User: The target is Cupin from Paramagnetospirillum marisnigri.

Target sequence: MRLGFVITITMISIMQPRLVAAAEVYPTQELFSTSTTVVGEPIAYPATGPAKVTTQIVTIAPGAETVPHHHPAPMVAYILDGEVTVDYGPKGKRVFRRGDAFVEAMAVSHKGVNTGTVPVRILAISMGAEGTANAVADR

Starting binder: QKLTPKERQKLDEFFFNMAMQIQNMKHRHKAFVEEYEKETGDPEGAEKMRKKFSEMIDKMREMLDEMRDALEQ

Computed backbone of the complex, before any changes:
């Protein structure tokens, strides 16, 4: 009996190849690409005035809500933490969570509601212009 | 009235901020009344507080709307 055959068989069994997916050099993940708001309105940039981009972190405390309002300029929202329910009135309610991104309703009045137990934090990016408010309270 | 675009922007920003301050007052009062009811076990007193506060908030919103209408004329 040759000990060499046992060693060769064992080495072959140990060296089974594994398929490993190649990592991308510059991985990207598209969050959205849209010409309509989250409620289906056409997106329009302000027609006049110098462009003015505004970035804000909006916090809604647990059990709190915003007033009803609308946005004369397009606003990108990205949920940093927590969960927000946005009430679009007749267009219903949408729930957004950490990692969600969207273009918020423009002419459609809405309010942000935090029914949870932790603060919701939202990165809001308004692509506005001089002479145009980024948010307008509704009645 | 003939507000310039910048004047209208500042007016809209002012009224949005005022509306949100009223909303902050509502949130704080709700928390206060909930704590009162929990500590005292007095649901009737809590309901009186909610009703009186709601009446005050309605008046404040009406006043804010009247001022907004007057300034936009």
């Amino acid at each position: 009996m040759r000990l060499g055959f046992v060693i060769t068989i064992t080495m072959i069994s140990i060296m089974q190849p594994r398929l490993v997916a190649a990592a991308e050099v510059y991985p990207t993940q598209e969050l959205f690409s849209t010409s309509t708001t989250v409620v289906g309105e056409p997106i329009a940039y302000p027609a006049t005035g110098p462009a003015k981009v505004t970035t804000q972190i909006v916090t809604i405390a647990p059990g709190a809500e915003t007033v009803p309002h609308h946005h004369p300029a397009p606003m990108v929202a990205y949920i940093l933490d927590g969960e927000v329910t946005v009430d679009y009135g007749p267009k219903g309610k949408r729930v957004f969570r950490r990692g969600d991104a969207f273009v918020e309703a423009m002419a459609v009045s809405h309010k942000g509601v935090n029914t949870g137990t932790v603060p919701v934090r939202i990165l809001a990016i308004s692509m506005g212009a001089e002479g145009t408010a980024n948010a307008v309270a509704d009645r | 009235q003939k507000l310039t675009p910048k004047e209208r922007q500042k007016l809209d920003e002012f009224f949005f901020n005022m509306a949100m301050q009223i909303q902050n007052m509502k949130h704080r009062h709700k928390a206060f009344v909930e704590e009162y009811e929990k500590e005292t076990g007095d649901p009737e007193g809590a309901e009186k507080m909610r009703k009186k506060f709601s009446e005050m908030i309605d008046k404040m919103r009406e006043m804010l709307d009247e001022m907004r209408d007057a300034l936009e004329q």

Advisor: Every structure and effect described here comes from a computed prediction, not a measurement.

User: What consequence do F16I and R68Y have for binding?

Advisor: Predicted binding becomes much weaker. In the parent, here the starting binder, F16 on helix 1 rests against the target's V67, H69, A135 and A137, while R68 on helix 2 hydrogen-bonds to the target's A137 backbone. Isoleucine may cover too little of that patch, and tyrosine may miss the bond, but the design has no reliable placement to check.

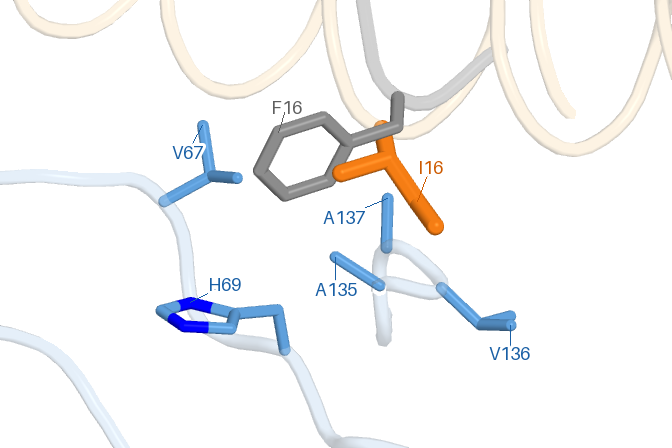
F16I laid onto the parent's pose near target V67, H69 and A135 to A137, with the old side chain gray, the new one orange and target residues blue. Here and below, any dashes link polar atoms that lie close in one sampled model; the text goes by what most predictions agree on, which may be fewer bonds.

User: Is the design with A19Y and Q23K an improvement or a regression?

Advisor: A large predicted regression. On helix 1, the parent's small A19 touches target V67, and Q23 lies along target E65 to V67, hydrogen-bonding to the E65 backbone. Tyrosine could crowd the space that alanine fits, though the new contacts are too uncertain to blame either swap.

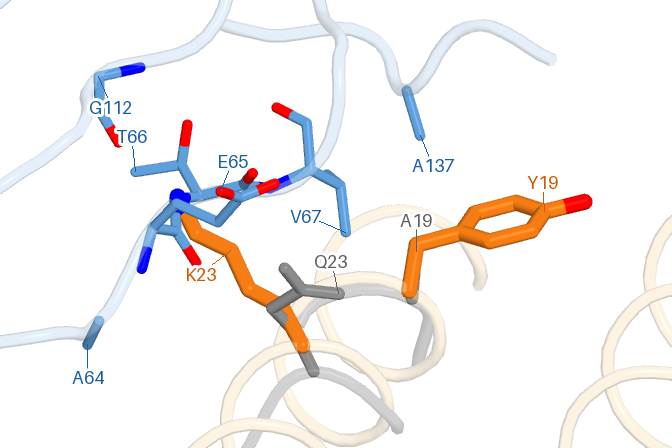
Q23K and A19Y laid onto the parent's pose near target A64 to V67 and A137.

User: How do D12S and F16W change affinity?

Advisor: They are predicted to lower it sharply. The parent's D12, on helix 1, leans on target V136. Serine offers that valine less surface, and tryptophan may be too bulky for the patch under binder F16. Both are guesses, since no trustworthy complex emerges.

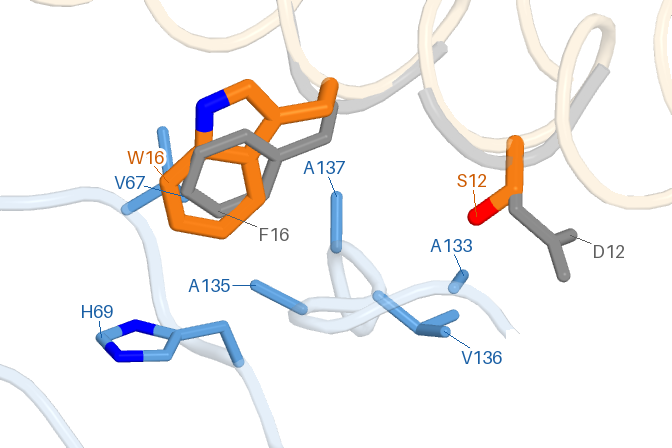
F16W and D12S near target V67, H69, A133 and A135 to A137.

User: With H27L and D69L, would the binder lose grip?

Advisor: Yes, its modelled grip would loosen greatly. The parent's H27, on helix 1, touches target A64, and its D69, on helix 2, forms a salt bridge with target R139. Leucine cannot supply that charge pairing, which may contribute, but where the design sits is unresolved.

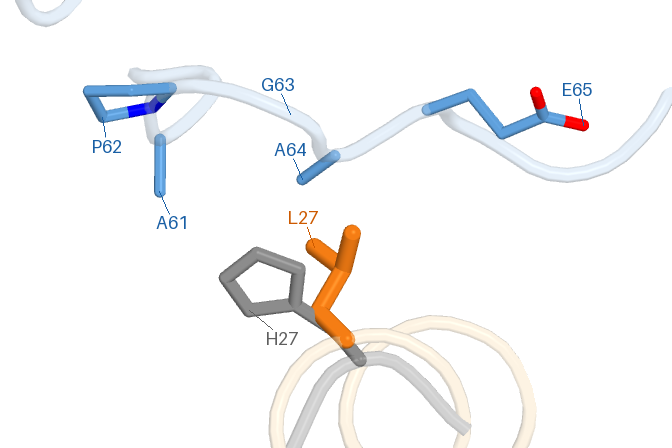
H27L laid onto the parent's pose near target A61 to E65.

User: If we introduce A19E and R68L, should we expect an improvement?

Advisor: No, expect a decline. Binder E19 keeps alanine's contact with target V67 and also reaches A137, putting a charge beside nonpolar groups. Binder L68 still touches target R139 but loses the bond to the A137 backbone. Removing the positive charge near R139 apparently does not make up for these changes.

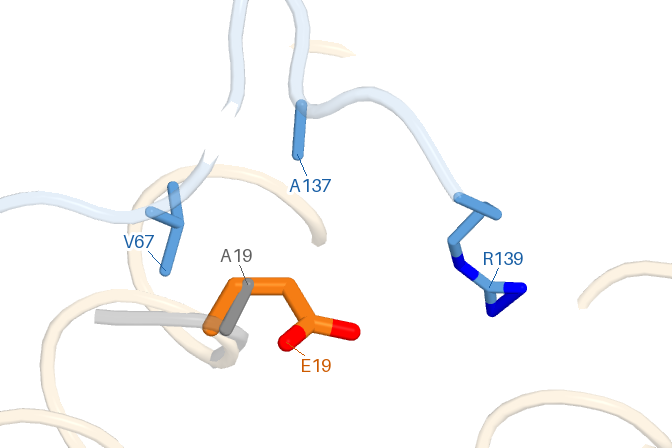
A19E near target V67, A137 and R139.

User: What do F16Y and R68A do to binding?

Advisor: Computed binding becomes far weaker. Tyrosine adds a hydroxyl where binder F16 meets a largely nonpolar target patch, and alanine cannot make binder R68's side-chain hydrogen bond. Either could matter, and the design finds no dependable position on the target.

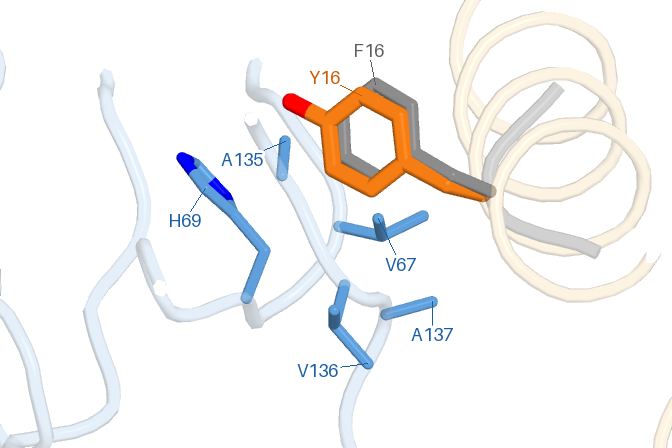
F16Y laid onto the parent's pose near target V67, H69 and A135 to A137.

User: Are D12N and E13I a step forward or back?

Advisor: A long step back in the prediction. The parent's D12 touches target V136, while its neighbor E13 only grazes target A133. These modest contacts don't explain so large a drop, and the new ones cannot be read with confidence.

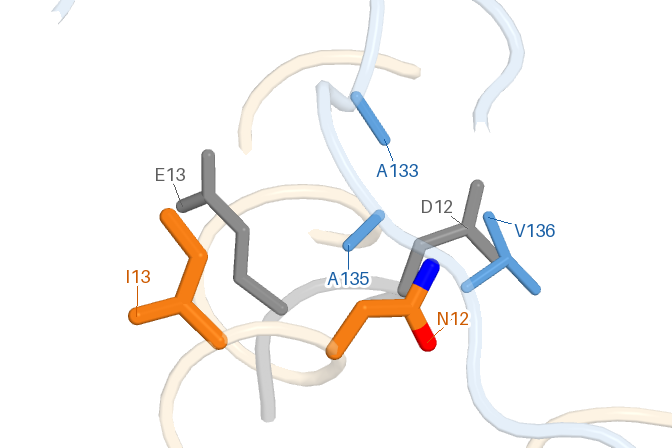
D12N and E13I near target A133, A135 and V136.

User: How does affinity respond to F16Y with Q23Y?

Advisor: Predicted affinity falls steeply. The parent's F16 and Q23 both touch target V67, so larger side chains at both may disturb that shared surface, though no credible arrangement shows it. F16Y has now fared badly with different partners, which casts suspicion on it without isolating it.

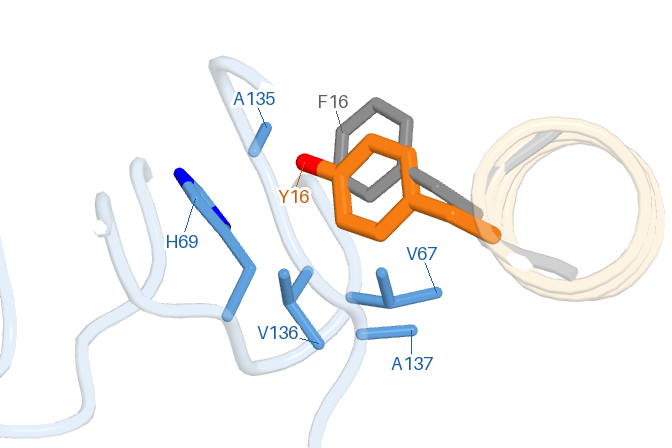
F16Y laid onto the parent's pose beside target V67, H69 and A135 to A137.

User: Would D12Y and D65F loosen the binder's grip?

Advisor: No, its predicted grip would tighten, and this design becomes the parent. Binder Y12 covers target A133 as well as V136. On helix 2, F65 gives up aspartate's salt bridge with target R139 but spreads along A137 to R139, and its backbone hydrogen-bonds to R139. The rings probably help by covering more of the target's tail.

Elsewhere, binder K30 and R61 gain bonds to the backbones of target G63 and D138, respectively. Binder F16 reaches target V136, while binder M20 leaves target T66 and V67.

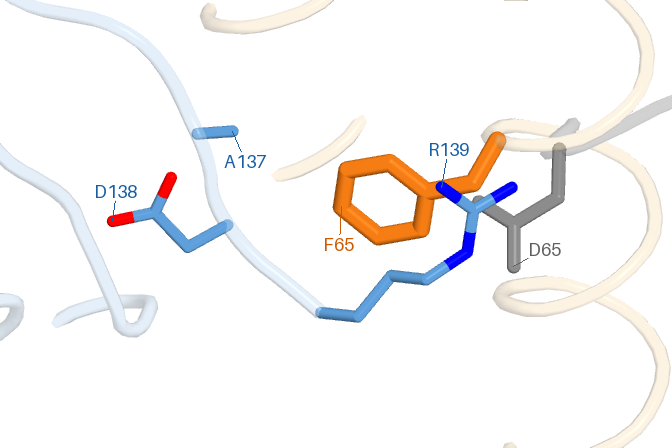
D65F near target A137, D138 and R139.

User: Should we expect a better binder from F16M and R68L?

Advisor: No, expect a large decline. Binder M16 keeps target V67, H69 and A137 but misses A135 and V136, suggesting that a flexible chain covers this patch less well than a flat ring. Binder L68 merely brushes target A137, without arginine's hydrogen bond. The bonds from binder K30, R61 and F65 also disappear.

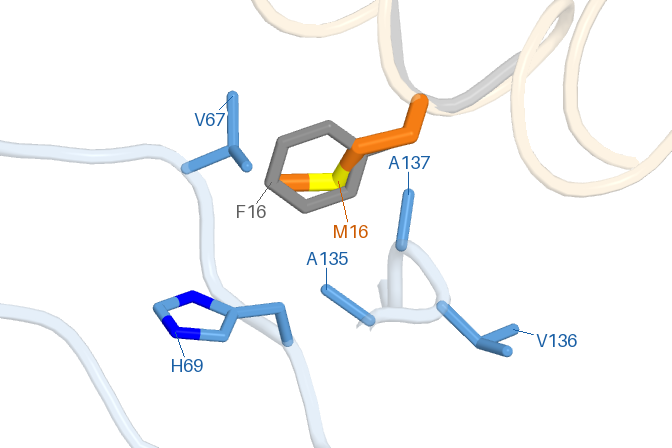
F16M near target V67, H69 and A135 to A137.

User: What is the consequence of K6L and Q21K?

Advisor: Predicted binding becomes stronger, so both swaps enter the parent. Both are on helix 1. Binder L6 skims target E130 and G131 just as lysine does, and position 21 has no lasting target contact before or after. Binder M20 regains target V67, while binder K30 loses its bond to target G63. These contacts don't explain the gain.

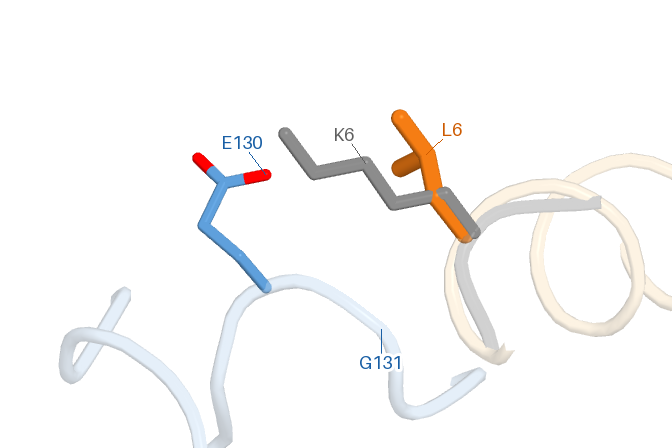
K6L near target E130 and G131.

User: Is the design with P5S and F65D an improvement or a regression?

Advisor: A large computed regression. On helix 1, S5 keeps proline's contact with target G131. Binder D65 restores the salt bridge to target R139 but gives up A137 and D138, and binder F16 loses target V136. Together with the earlier D65F design, this suggests that broad coverage is worth more here than the charge pair, although P5S may share the blame.

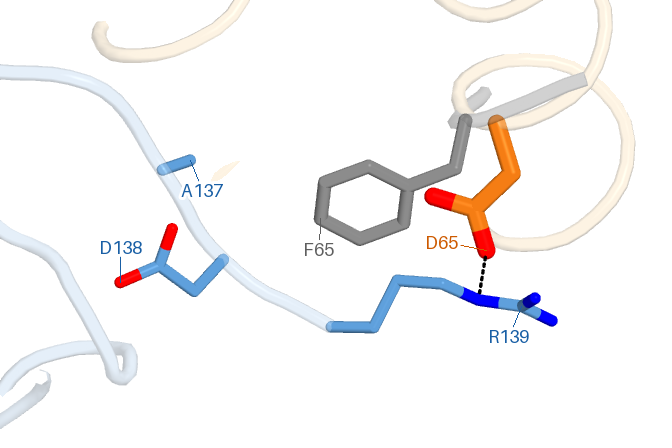
F65D near target A137, D138 and R139.

User: How do H27I and R68I change affinity?

Advisor: They lower it in the prediction. Binder I27 fails to hold histidine's contact with target A64, and binder I68 stays near target A137 with no hydrogen bond. The exposed backbone there plausibly wants a donor, which isoleucine's side chain lacks.

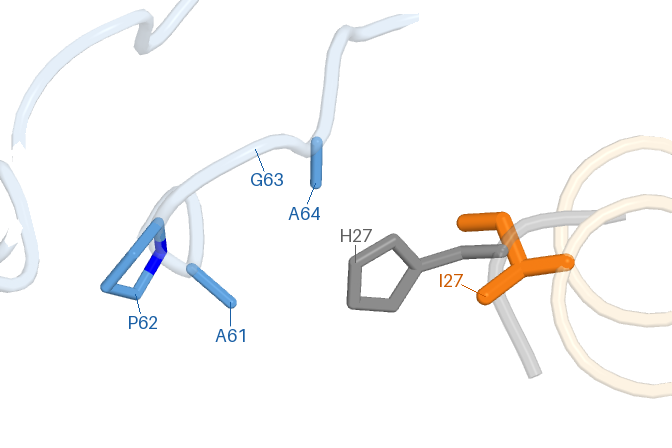
H27I near target A61 to A64.

User: With Q9Y and R61I, would the binder lose grip?

Advisor: Yes, its modelled grip would loosen considerably. The parent's Q9, on helix 1, hydrogen-bonds to the backbones of target G131 and T132. Tyrosine still lies against G131 to A133 but makes neither bond, a likely cost. On helix 2, I61 loses arginine's faint contacts. Binder P5 and F16 also let go of target G131 and V136, respectively, though binder H27 gains target A61.

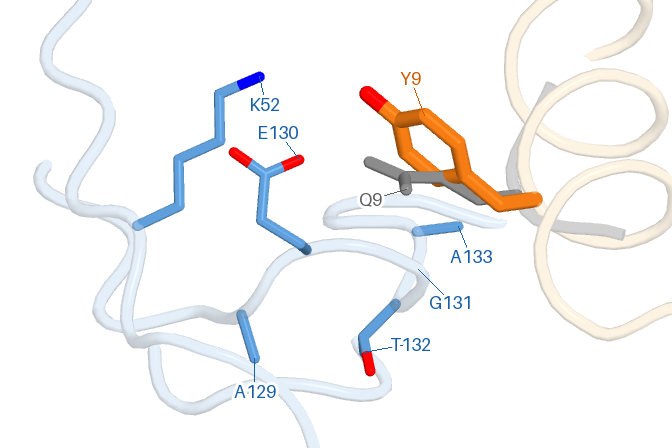
Q9Y near target A129 to A133 and K52.

User: If we introduce Q23M and R61M, should we expect an improvement?

Advisor: Yes, an improvement is expected, and this design becomes the parent. Binder M23 loses glutamine's bond to the target's E65 backbone but still lies along E65 to V67. A flexible, uncharged chain may suit that stretch better than the lysine or tyrosine tried earlier. Binder M61 only grazes target V67, whereas arginine also grazes P68, D138 and R139. Binder K30 regains its bond to target G63, and binder F16 loses target V136. Neither swap can be credited alone.

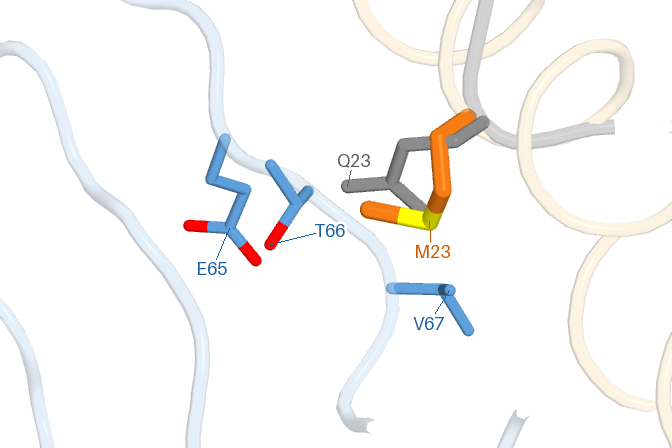
Q23M near target E65, T66 and V67.

User: What do M20I and K26E do to binding?

Advisor: Predicted binding becomes weaker. On helix 1, the parent's M20 rests on target T66 and V67, while the shorter, branched isoleucine hardly reaches V67. Binder E26 loses lysine's light contact with target E65, possibly through charge repulsion. Binder M23 and H27 also slip off target T66 and G63, respectively, although binder F16 regains target V136.

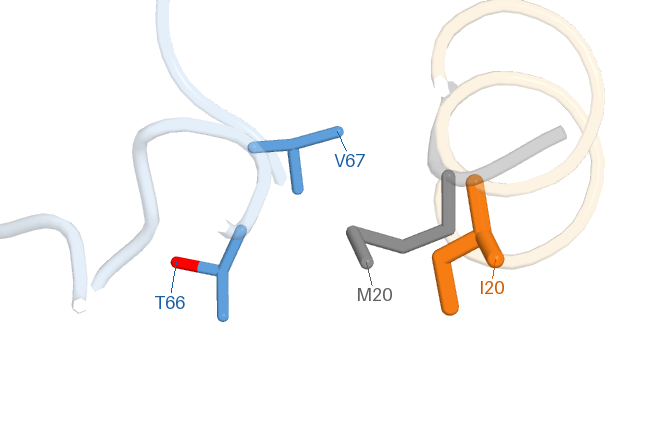
M20I near target T66 and V67.

User: Which design is best overall?

Advisor: The one carrying K6L, D12Y, Q21K, Q23M, R61M and D65F. It is predicted to bind far better than the starting binder, with a confidently modelled interface.

Final binder: QKLTPLERQKLYEFFFNMAMKIMNMKHRHKAFVEEYEKETGDPEGAEKMRKKFSEMIDKMMEMLFEMRDALEQ

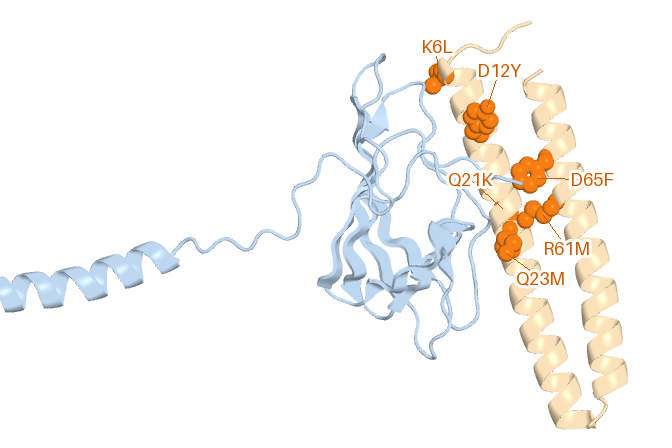
The whole final complex, with the target pale blue, the binder pale orange and side chains that differ from the start as orange spheres.

User: What does this target want from a binder?

Advisor: The predictions favor covering its loops at G63 to H69 and G131 to R139 with nonpolar side chains, while hydrogen-bonding to their backbone. All the swaps come in pairs, so preferences at single positions are inferences.

On binder helix 1, they favor phenylalanine at 16 against target V67, H69, A135 and A137, and tyrosine at 12 over target A133 and V136. A small A19 and flexible methionines at 20 and 23 suit the surface around target V67, with H27 beside target G63 and A64. On helix 2, they favor phenylalanine at 65 along the target's tail.

The polar binder residues to keep are Q9 for the backbone of target G131 and T132, K30 for that of G63, R68 for that of A137, and D69 for the salt bridge with target R139.

The predictions argue against replacing binder F16 or R68, since every design that does so fares worse. They also discourage bulk or charge at binder position 19, branched nonpolar chains at 20 or 27, and trading the ring at 65 for a salt bridge.